Biochemist: The target is the acylphosphatase of Vagococcus acidifermentans: MPDFPETELIAKRLIFSGNVQGVGFRQQFSLIAKKVGVTGWVRNLPDGRVESLVQGTEEKIAFLISYMQQQKRLFIRDVAEEQRDVSSELSHFSILY

The starting nanobody, numbered sequentially along its chain, is: QVQLVESGGGLVQAGGSLRLSCAASGSTSSISLMGWYRQAPGKQRDFLAVILSDGFSYYADSVKGRFTISRDNAKNTAYLQMNSLKVEDTAVYYCAAKKLGEYRFAYWGQGTQVTVSS

A model of the two together, with the target as the first chain:
């Protein structure tokens, strides 16, 4: 059995590598995050990667990542994850520039 | 360690309906998402719908309004109700499932043929 319930909020820092900038990634990511109820933010990194902080249930975060992996206009080579503390300040989803 | 078995495919006239079922067996407590894809001859596999364990669902634009995904968690079964079928819906339909904590669909069924005739 899992160490915590599936419905518990978690937060993760995600780093996406691959062909992920200049292809509408941030806009699509934000749209789907809002639809599924994931809060946080997404931004381009100067080195060509995309960084995000996501907060939601494990299942919703997994759906969001899976949805992005299926988009034919982009290619995600790798997703690095790091656990973060949940924050009540993350009440919506934003694109950071 | 998870097996997915689709059923309910077949031949149907355009405008008709079919309901597909996907029964999961084995280590099913690790399944988080269930979904449906299809592949027509000579085309890439296309996403259709996904459903989460809490009932949240999401649809490809091409089937929104005509297809409905649902899930019976007690039976570890997902369903795809397909209404107003068109000839272009002809394809092999695949059930897929994700393991908790993974981003790829780890489990796939063998597929069920749906043929829509005019």
């Amino acid at each position: 059995m899992p160490d915590f319930p599936e419905t518990e909020l978690i937060a993760k820092r995600l780093i996406f590598s691959g062909n992920v900038q200049g292809v509408g990634f941030r806009q699509q990511f934000s749209l789907i995050a809002k639809k599924v109820g994931v809060t946080g933010w997404v931004r381009n990194l100067p080195d060509g990667r995309v960084e995000s902080l996501v907060q939601g249930t494990e299942e919703k975060i997994a759906f969001l990542i899976s949805y992005m992996q299926q988009q034919k206009r982009l290619f995600i080579r790798d997703v690095a994850e790091e656990q973060r503390d949940v924050s009540s300040e993350l009440s919506h989803f934003s694109i950071l520039y | 360690q998870v097996q997915l078995v689709e059923s309910g495919g077949g031949l149907v006239q355009a405008g008709g309906s079919l309901r597909l079922s996907c029964a999961a067996s084995g280590s099913t407590s690790s399944i988080s998402l269930m979904g449906w894809y299809r592949q027509a001859p000579g085309k890439q596999r296309d996403f259709l719908a996904v459903i989460l364990s809490d009932g949240f669902s999401y649809y490809a634009d091409s089937v929104k309004g005509r297809f409905t995904i649902s899930r019976d968690n007690a039976k570890n079964t997902a369903y795809l109700q397909m209404n107003s079928l068109k000839v272009e819906d002809t394809a092999v339909y695949y059930c897929a499932a994700k393991k908790l904590g993974e981003y790829r669909f780890a489990y796939w069924g063998q597929g069920t043929q749906v043929t829509v005739s005019s």

Structural biologist: Every structure and outcome here comes from computation, with no affinity measured.

Biochemist: What happens to the nanobody with S to G at position 32 and L to N at position 100?

Structural biologist: S32 in CDR1 touches target E59, and L100 in CDR3 touches target E6. The mutant is expected to be a weaker binder. It has no reliable docking, and either mutation could be responsible.

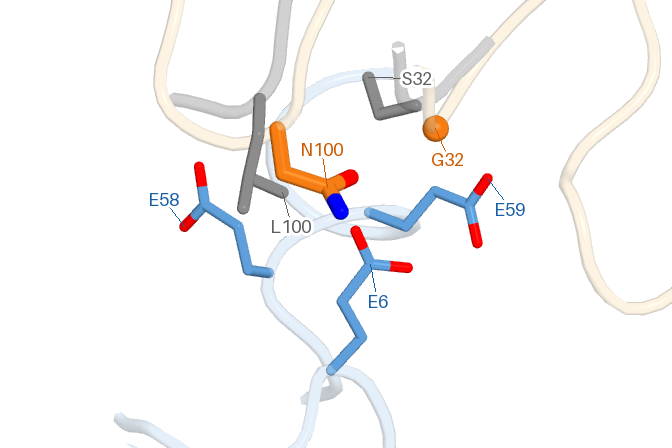
S32G and L100N are overlaid on the earlier pose near target E6, E58 and E59, with old side chains gray, new ones orange and target residues blue. Dashes in these pictures mark polar contacts in a single prediction; the discussion ignores those that don't recur across predictions.

Biochemist: And L to Q at position 52?

Structural biologist: L52 in CDR2 rests against target E59, K60 and F63. Predicted binding is reduced, and the pose becomes uncertain. A polar amide probably suits the phenylalanine ring less well than leucine does.

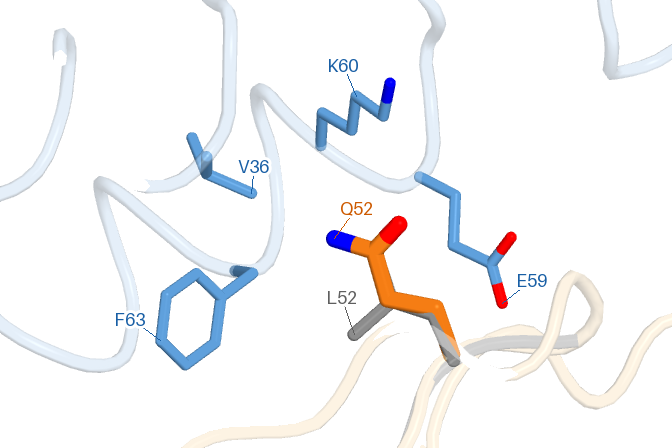
L52Q is overlaid on the earlier pose near target E59, K60 and F63.

Biochemist: What about L to S at position 52 with Y to L at position 58?

Structural biologist: Beside the L52 contacts, Y58 in CDR2 covers target I32, K35, F63 and Y67. The pair is computed to be unfavorable, with no dependable pose. Both side chains shrink, plausibly uncovering target F63.

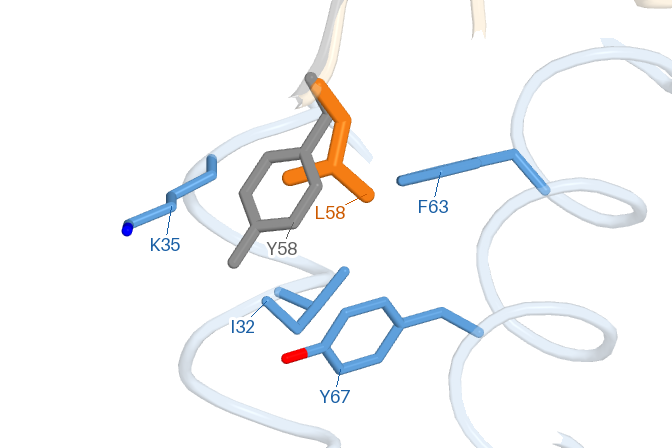
Y58L is overlaid on the earlier pose near target I32, K35, F63 and Y67.

Biochemist: Take S to I at position 32 and Y to D at position 103.

Structural biologist: S32 touches target E59, while Y103 in CDR3 meets target A62 and I65 and hydrogen-bonds to E81. This mutant is inferior by the score and cannot be placed reliably. Aspartate might repel target E81, though its effect is not isolated.

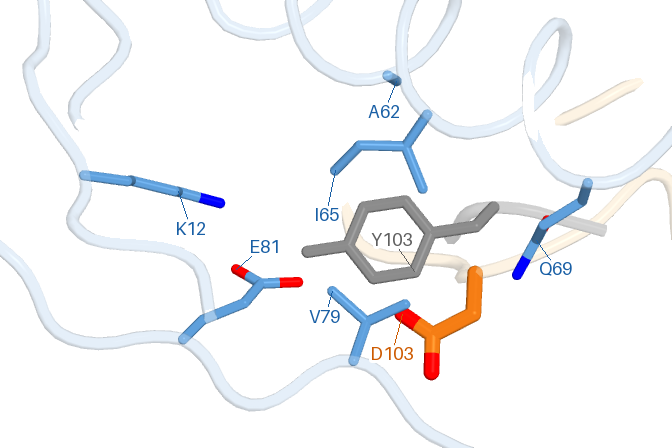
Y103D is overlaid on the earlier pose near target A62, I65 and E81.

Biochemist: How does L to I at position 33 fare?

Structural biologist: L33 in CDR1 lies against target E59 and F63. Predicted binding is improved, making this the best design so far. Isoleucine keeps both neighbors, while framework Y37 loses its packing against target Q70. The contacts do not explain the gain.

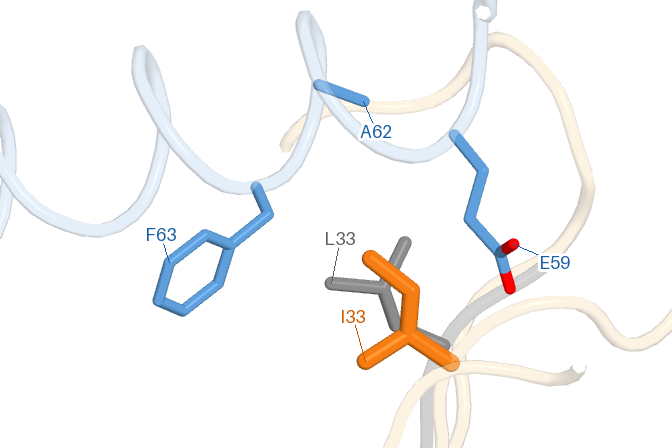
L33I is shown with target E59, A62 and F63.

Biochemist: With I33 carried forward, what does F to S at position 56 do?

Structural biologist: F56 in CDR2 contacts target K35, V36 and F63. The mutant is expected to be a much weaker binder, with no trustworthy pose. Serine is probably too small and polar to cover that helical surface.

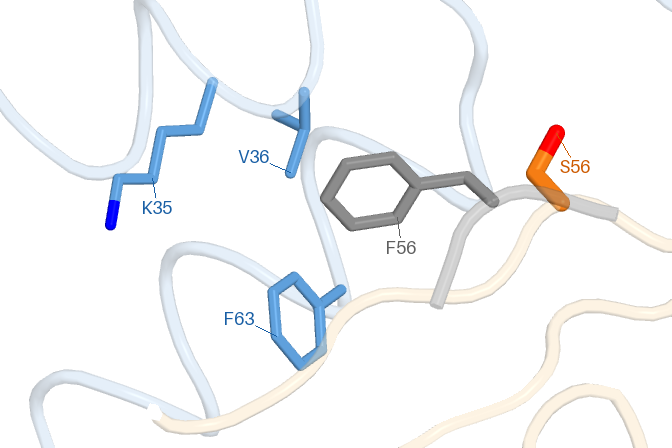
F56S is shown with target K35, V36 and F63.

Biochemist: And L to S at position 52 by itself?

Structural biologist: L52 still meets target E59, K60 and F63. Predicted binding is sharply reduced, and the docking is unresolved. As with glutamine, losing a hydrophobic partner for target F63 seems the likely cause.

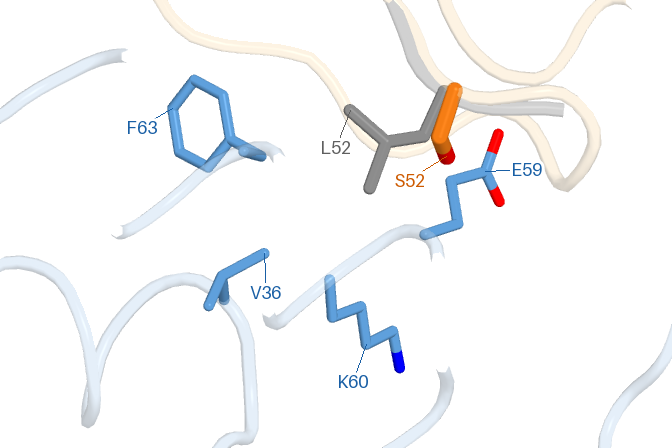
L52S is overlaid on the earlier pose near target E59, K60 and F63.

Biochemist: What of S to F at position 32 with F to L at position 56?

Structural biologist: S32 touches target E59, and F56 covers target K35, V36 and F63. Together the mutations are computed to be highly unfavorable, leaving the pose uncertain. Crowding at 32 or the missing ring at 56 could each contribute.

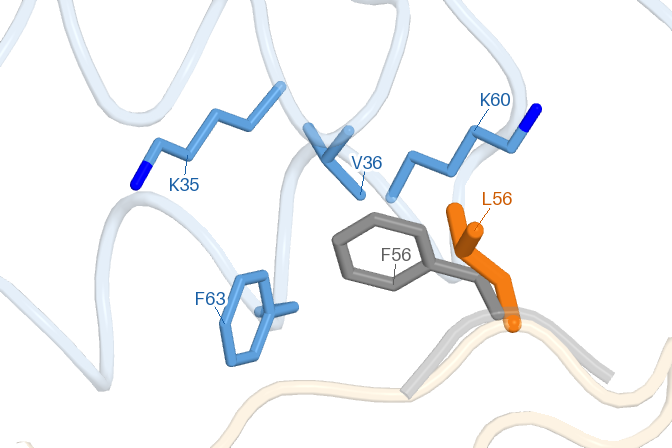
F56L is overlaid on the earlier pose near target K35, V36 and F63.

Biochemist: Consider S to P at position 53.

Structural biologist: S53 in CDR2 touches target P5 and hydrogen-bonds to target E59 through both backbone and side chain. The mutant is far inferior by the score and finds no convincing pose. Proline lacks a backbone NH and restricts the loop, which probably disrupts the hold on that glutamate.

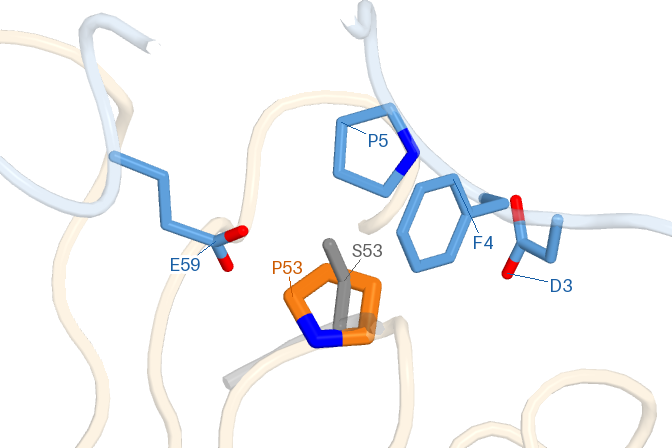
S53P is overlaid on the earlier pose near target P5 and E59.

Biochemist: What does Y to A at position 58 give?

Structural biologist: Y58 spans target I32, K35, F63 and Y67, and now also hydrogen-bonds to that tyrosine. Predicted binding is greatly reduced, without a credible docking. A methyl group presumably cannot replace so broad an aromatic contact.

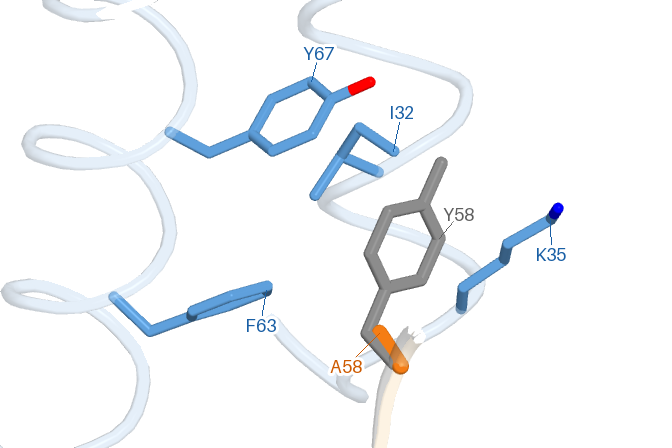
Y58A is overlaid on the earlier pose near target I32, K35, F63 and Y67.

Biochemist: And S to F at position 32 together with Y to A at position 58?

Structural biologist: The serine touches target E59, and the tyrosine covers the patch just described. A much weaker binder is expected, again with no settled pose. The alanine alone does comparable harm, so this says little about phenylalanine at 32.

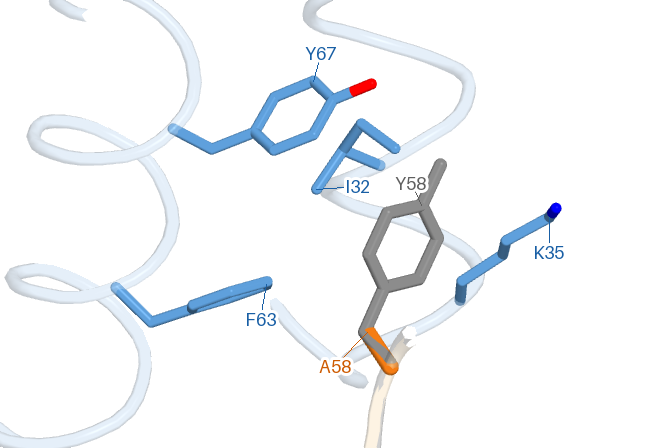
Y58A from the double mutant is overlaid on the earlier pose near target I32, K35, F63 and Y67.

Biochemist: What about S to H at position 53 and F to I at position 105?

Structural biologist: S53 touches target P5 and hydrogen-bonds to E59, while F105 in CDR3 only grazes target Q70. The mutant is far superior by the score and becomes the best design so far. The pose shifts: H53 meets target F4 and keeps the backbone bond to E59, while I105 has no persistent target contact.

Nanobody S32 now touches target F4 and hydrogen-bonds to E59, and I33 trades target E59 for A62. Y58 loses its hydrogen bond to target Y67. Engaging target F4 may help, but neither mutation can be credited alone.

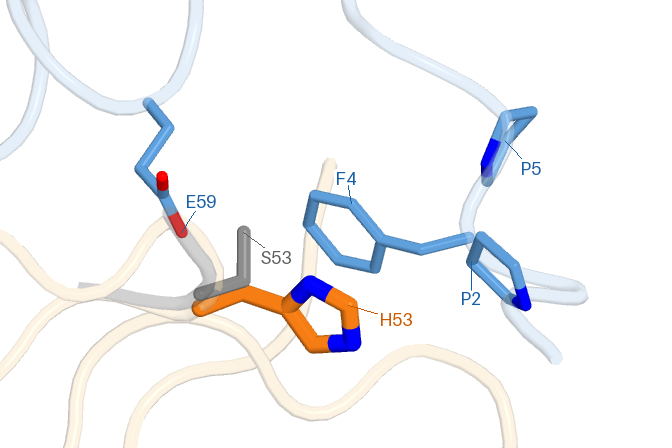
S53H is shown with target F4, P5 and E59.

Biochemist: Keeping I33, H53 and I105, what follows from D to S at position 54?

Structural biologist: D54 in CDR2 forms a salt bridge with target K60 and a backbone hydrogen bond to E59, whose like charge is close by. Predicted binding is reduced. Serine keeps the backbone bond and adds a side-chain bond to target E59, but the lost salt bridge apparently matters more.

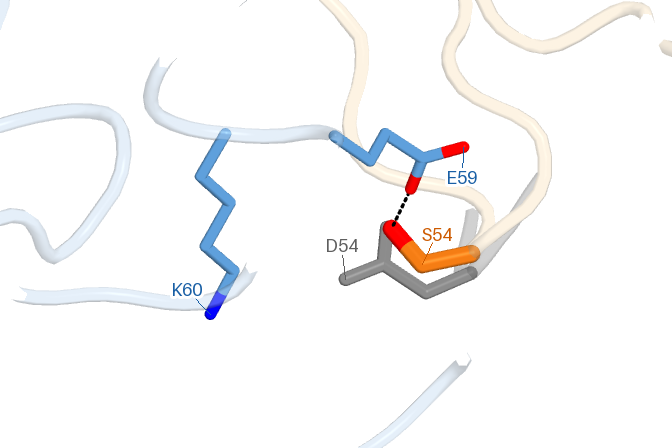
D54S is shown with target E59 and K60.

Biochemist: And L to D at position 52?

Structural biologist: L52 remains against target E59, K60 and F63. This mutation is computed to be strongly unfavorable, and no reliable pose emerges. It probably sacrifices hydrophobic contact, as glutamine and serine do, while also bringing negative charge near target E59.

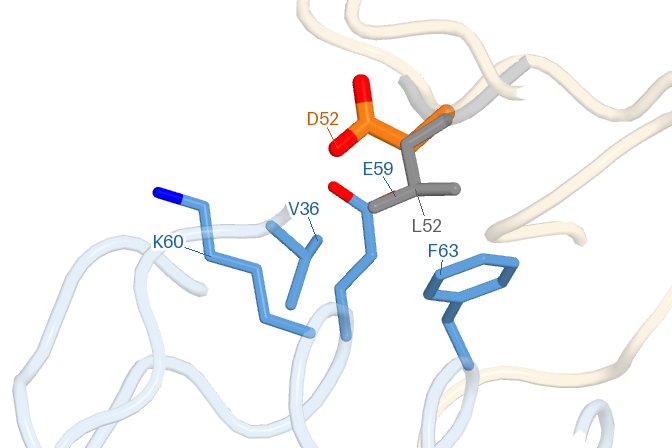
L52D is overlaid on the earlier pose near target E59, K60 and F63.

Biochemist: How about I to M at position 33?

Structural biologist: I33 sits against target A62 and F63. The mutant is expected to be a far weaker binder. Methionine keeps both contacts and adds a backbone hydrogen bond to target E59. However, nanobody S32 loses its contact with target F4 and its bond to E59, and Y37 loses its bond to target Q70. The longer side chain may unsettle the surrounding fit.

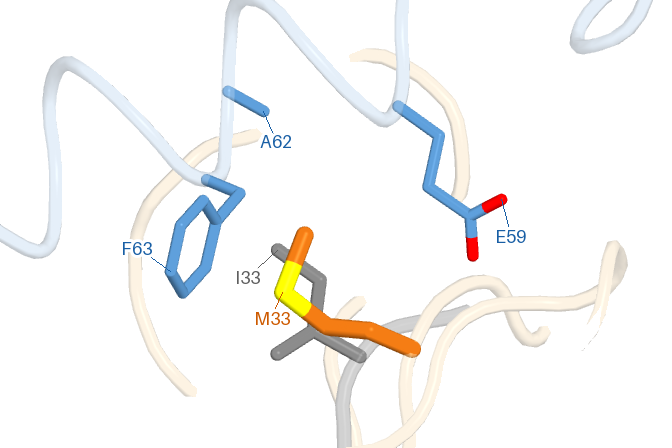
I33M is shown with target E59, A62 and F63.

Biochemist: Take S to Y at position 32 with K to P at position 98.

Structural biologist: S32 touches target F4 and hydrogen-bonds to E59, and K98 in CDR3 hydrogen-bonds to target S66. Predicted binding is markedly reduced. Y32 lies against target P5 and E59, P98 makes no lasting contact, and L100 leaves target F4. Both original hydrogen bonds disappear and proline may reshape CDR3, but the effects cannot be separated.

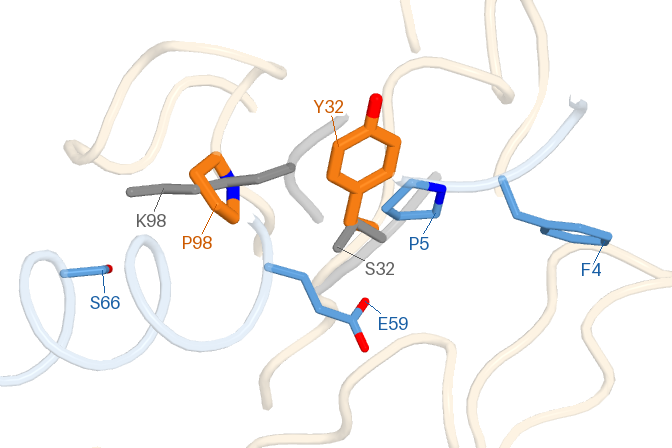
S32Y and K98P are shown with target F4, P5, E59 and S66.

Biochemist: What happens with Y to R at position 103?

Structural biologist: In this pose Y103 lies along target E58, E59 and A62. The mutant is far inferior by the score. Arginine reaches elsewhere, forming a salt bridge with target D78 and a hydrogen bond to the V79 backbone. These apparently fail to replace the ring's contact with the helix.

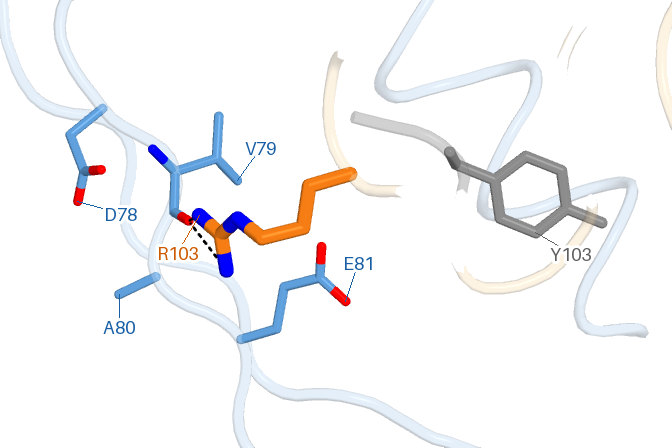
Y103R is shown near target D78 and V79, with the old binder overlaid on the new pose.

Biochemist: And L to T at position 100?

Structural biologist: L100 touches target F4 and P5. Predicted binding is essentially unchanged, so the best design so far keeps leucine. Threonine retains both contacts and adds target E6, while nanobody D54 loses its backbone bond to target E59. This site seems to tolerate a smaller, more polar residue.

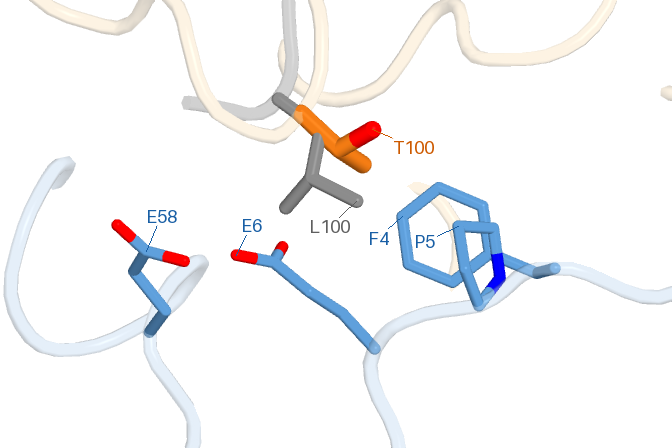
L100T is shown with target F4, P5 and E6.

Biochemist: Which design is best overall?

Structural biologist: The one with L to I at position 33, S to H at position 53 and F to I at position 105. It is expected to be a much stronger binder than the start, and its interface is predicted with confidence: QVQLVESGGGLVQAGGSLRLSCAASGSTSSISIMGWYRQAPGKQRDFLAVILHDGFSYYADSVKGRFTISRDNAKNTAYLQMNSLKVEDTAVYYCAAKKLGEYRIAYWGQGTQVTVSS

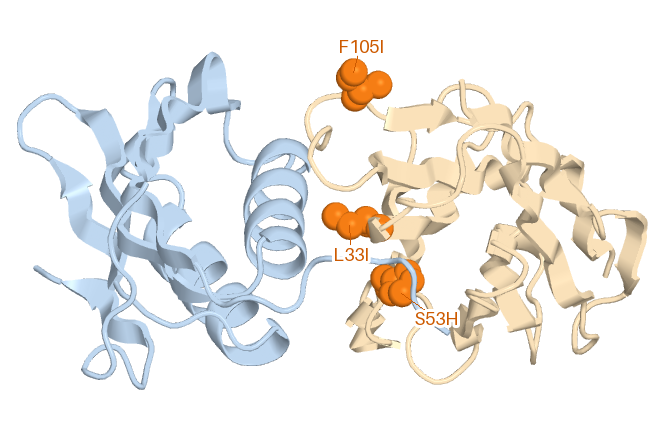
The final complex shows the target in pale blue, the binder in pale orange and side chains differing from the start as orange spheres.

Biochemist: So what does this target want from a binder?

Structural biologist: The predictions favor hydrophobic cover around target F63, supplied by nanobody I33, V50, L52, F56 and Y58. They prefer isoleucine to leucine or methionine at 33, leucine at 52, and aromatic rings at 56, 58 and 103.

Around that core, they favor D54 pairing with target K60, and the pose obtained with H53 and I105 together, where nanobody S32 and H53 engage target F4 and E59. The model also has K98 bonding to target S66, and framework Y37, Q44 and D46 holding target Q70 and K72, though none is tested alone. Position 100 accepts leucine or threonine.

The predictions disfavor polar residues at 52, small ones at 56 or 58, proline at 53, and giving up the ring at 103 for a charge.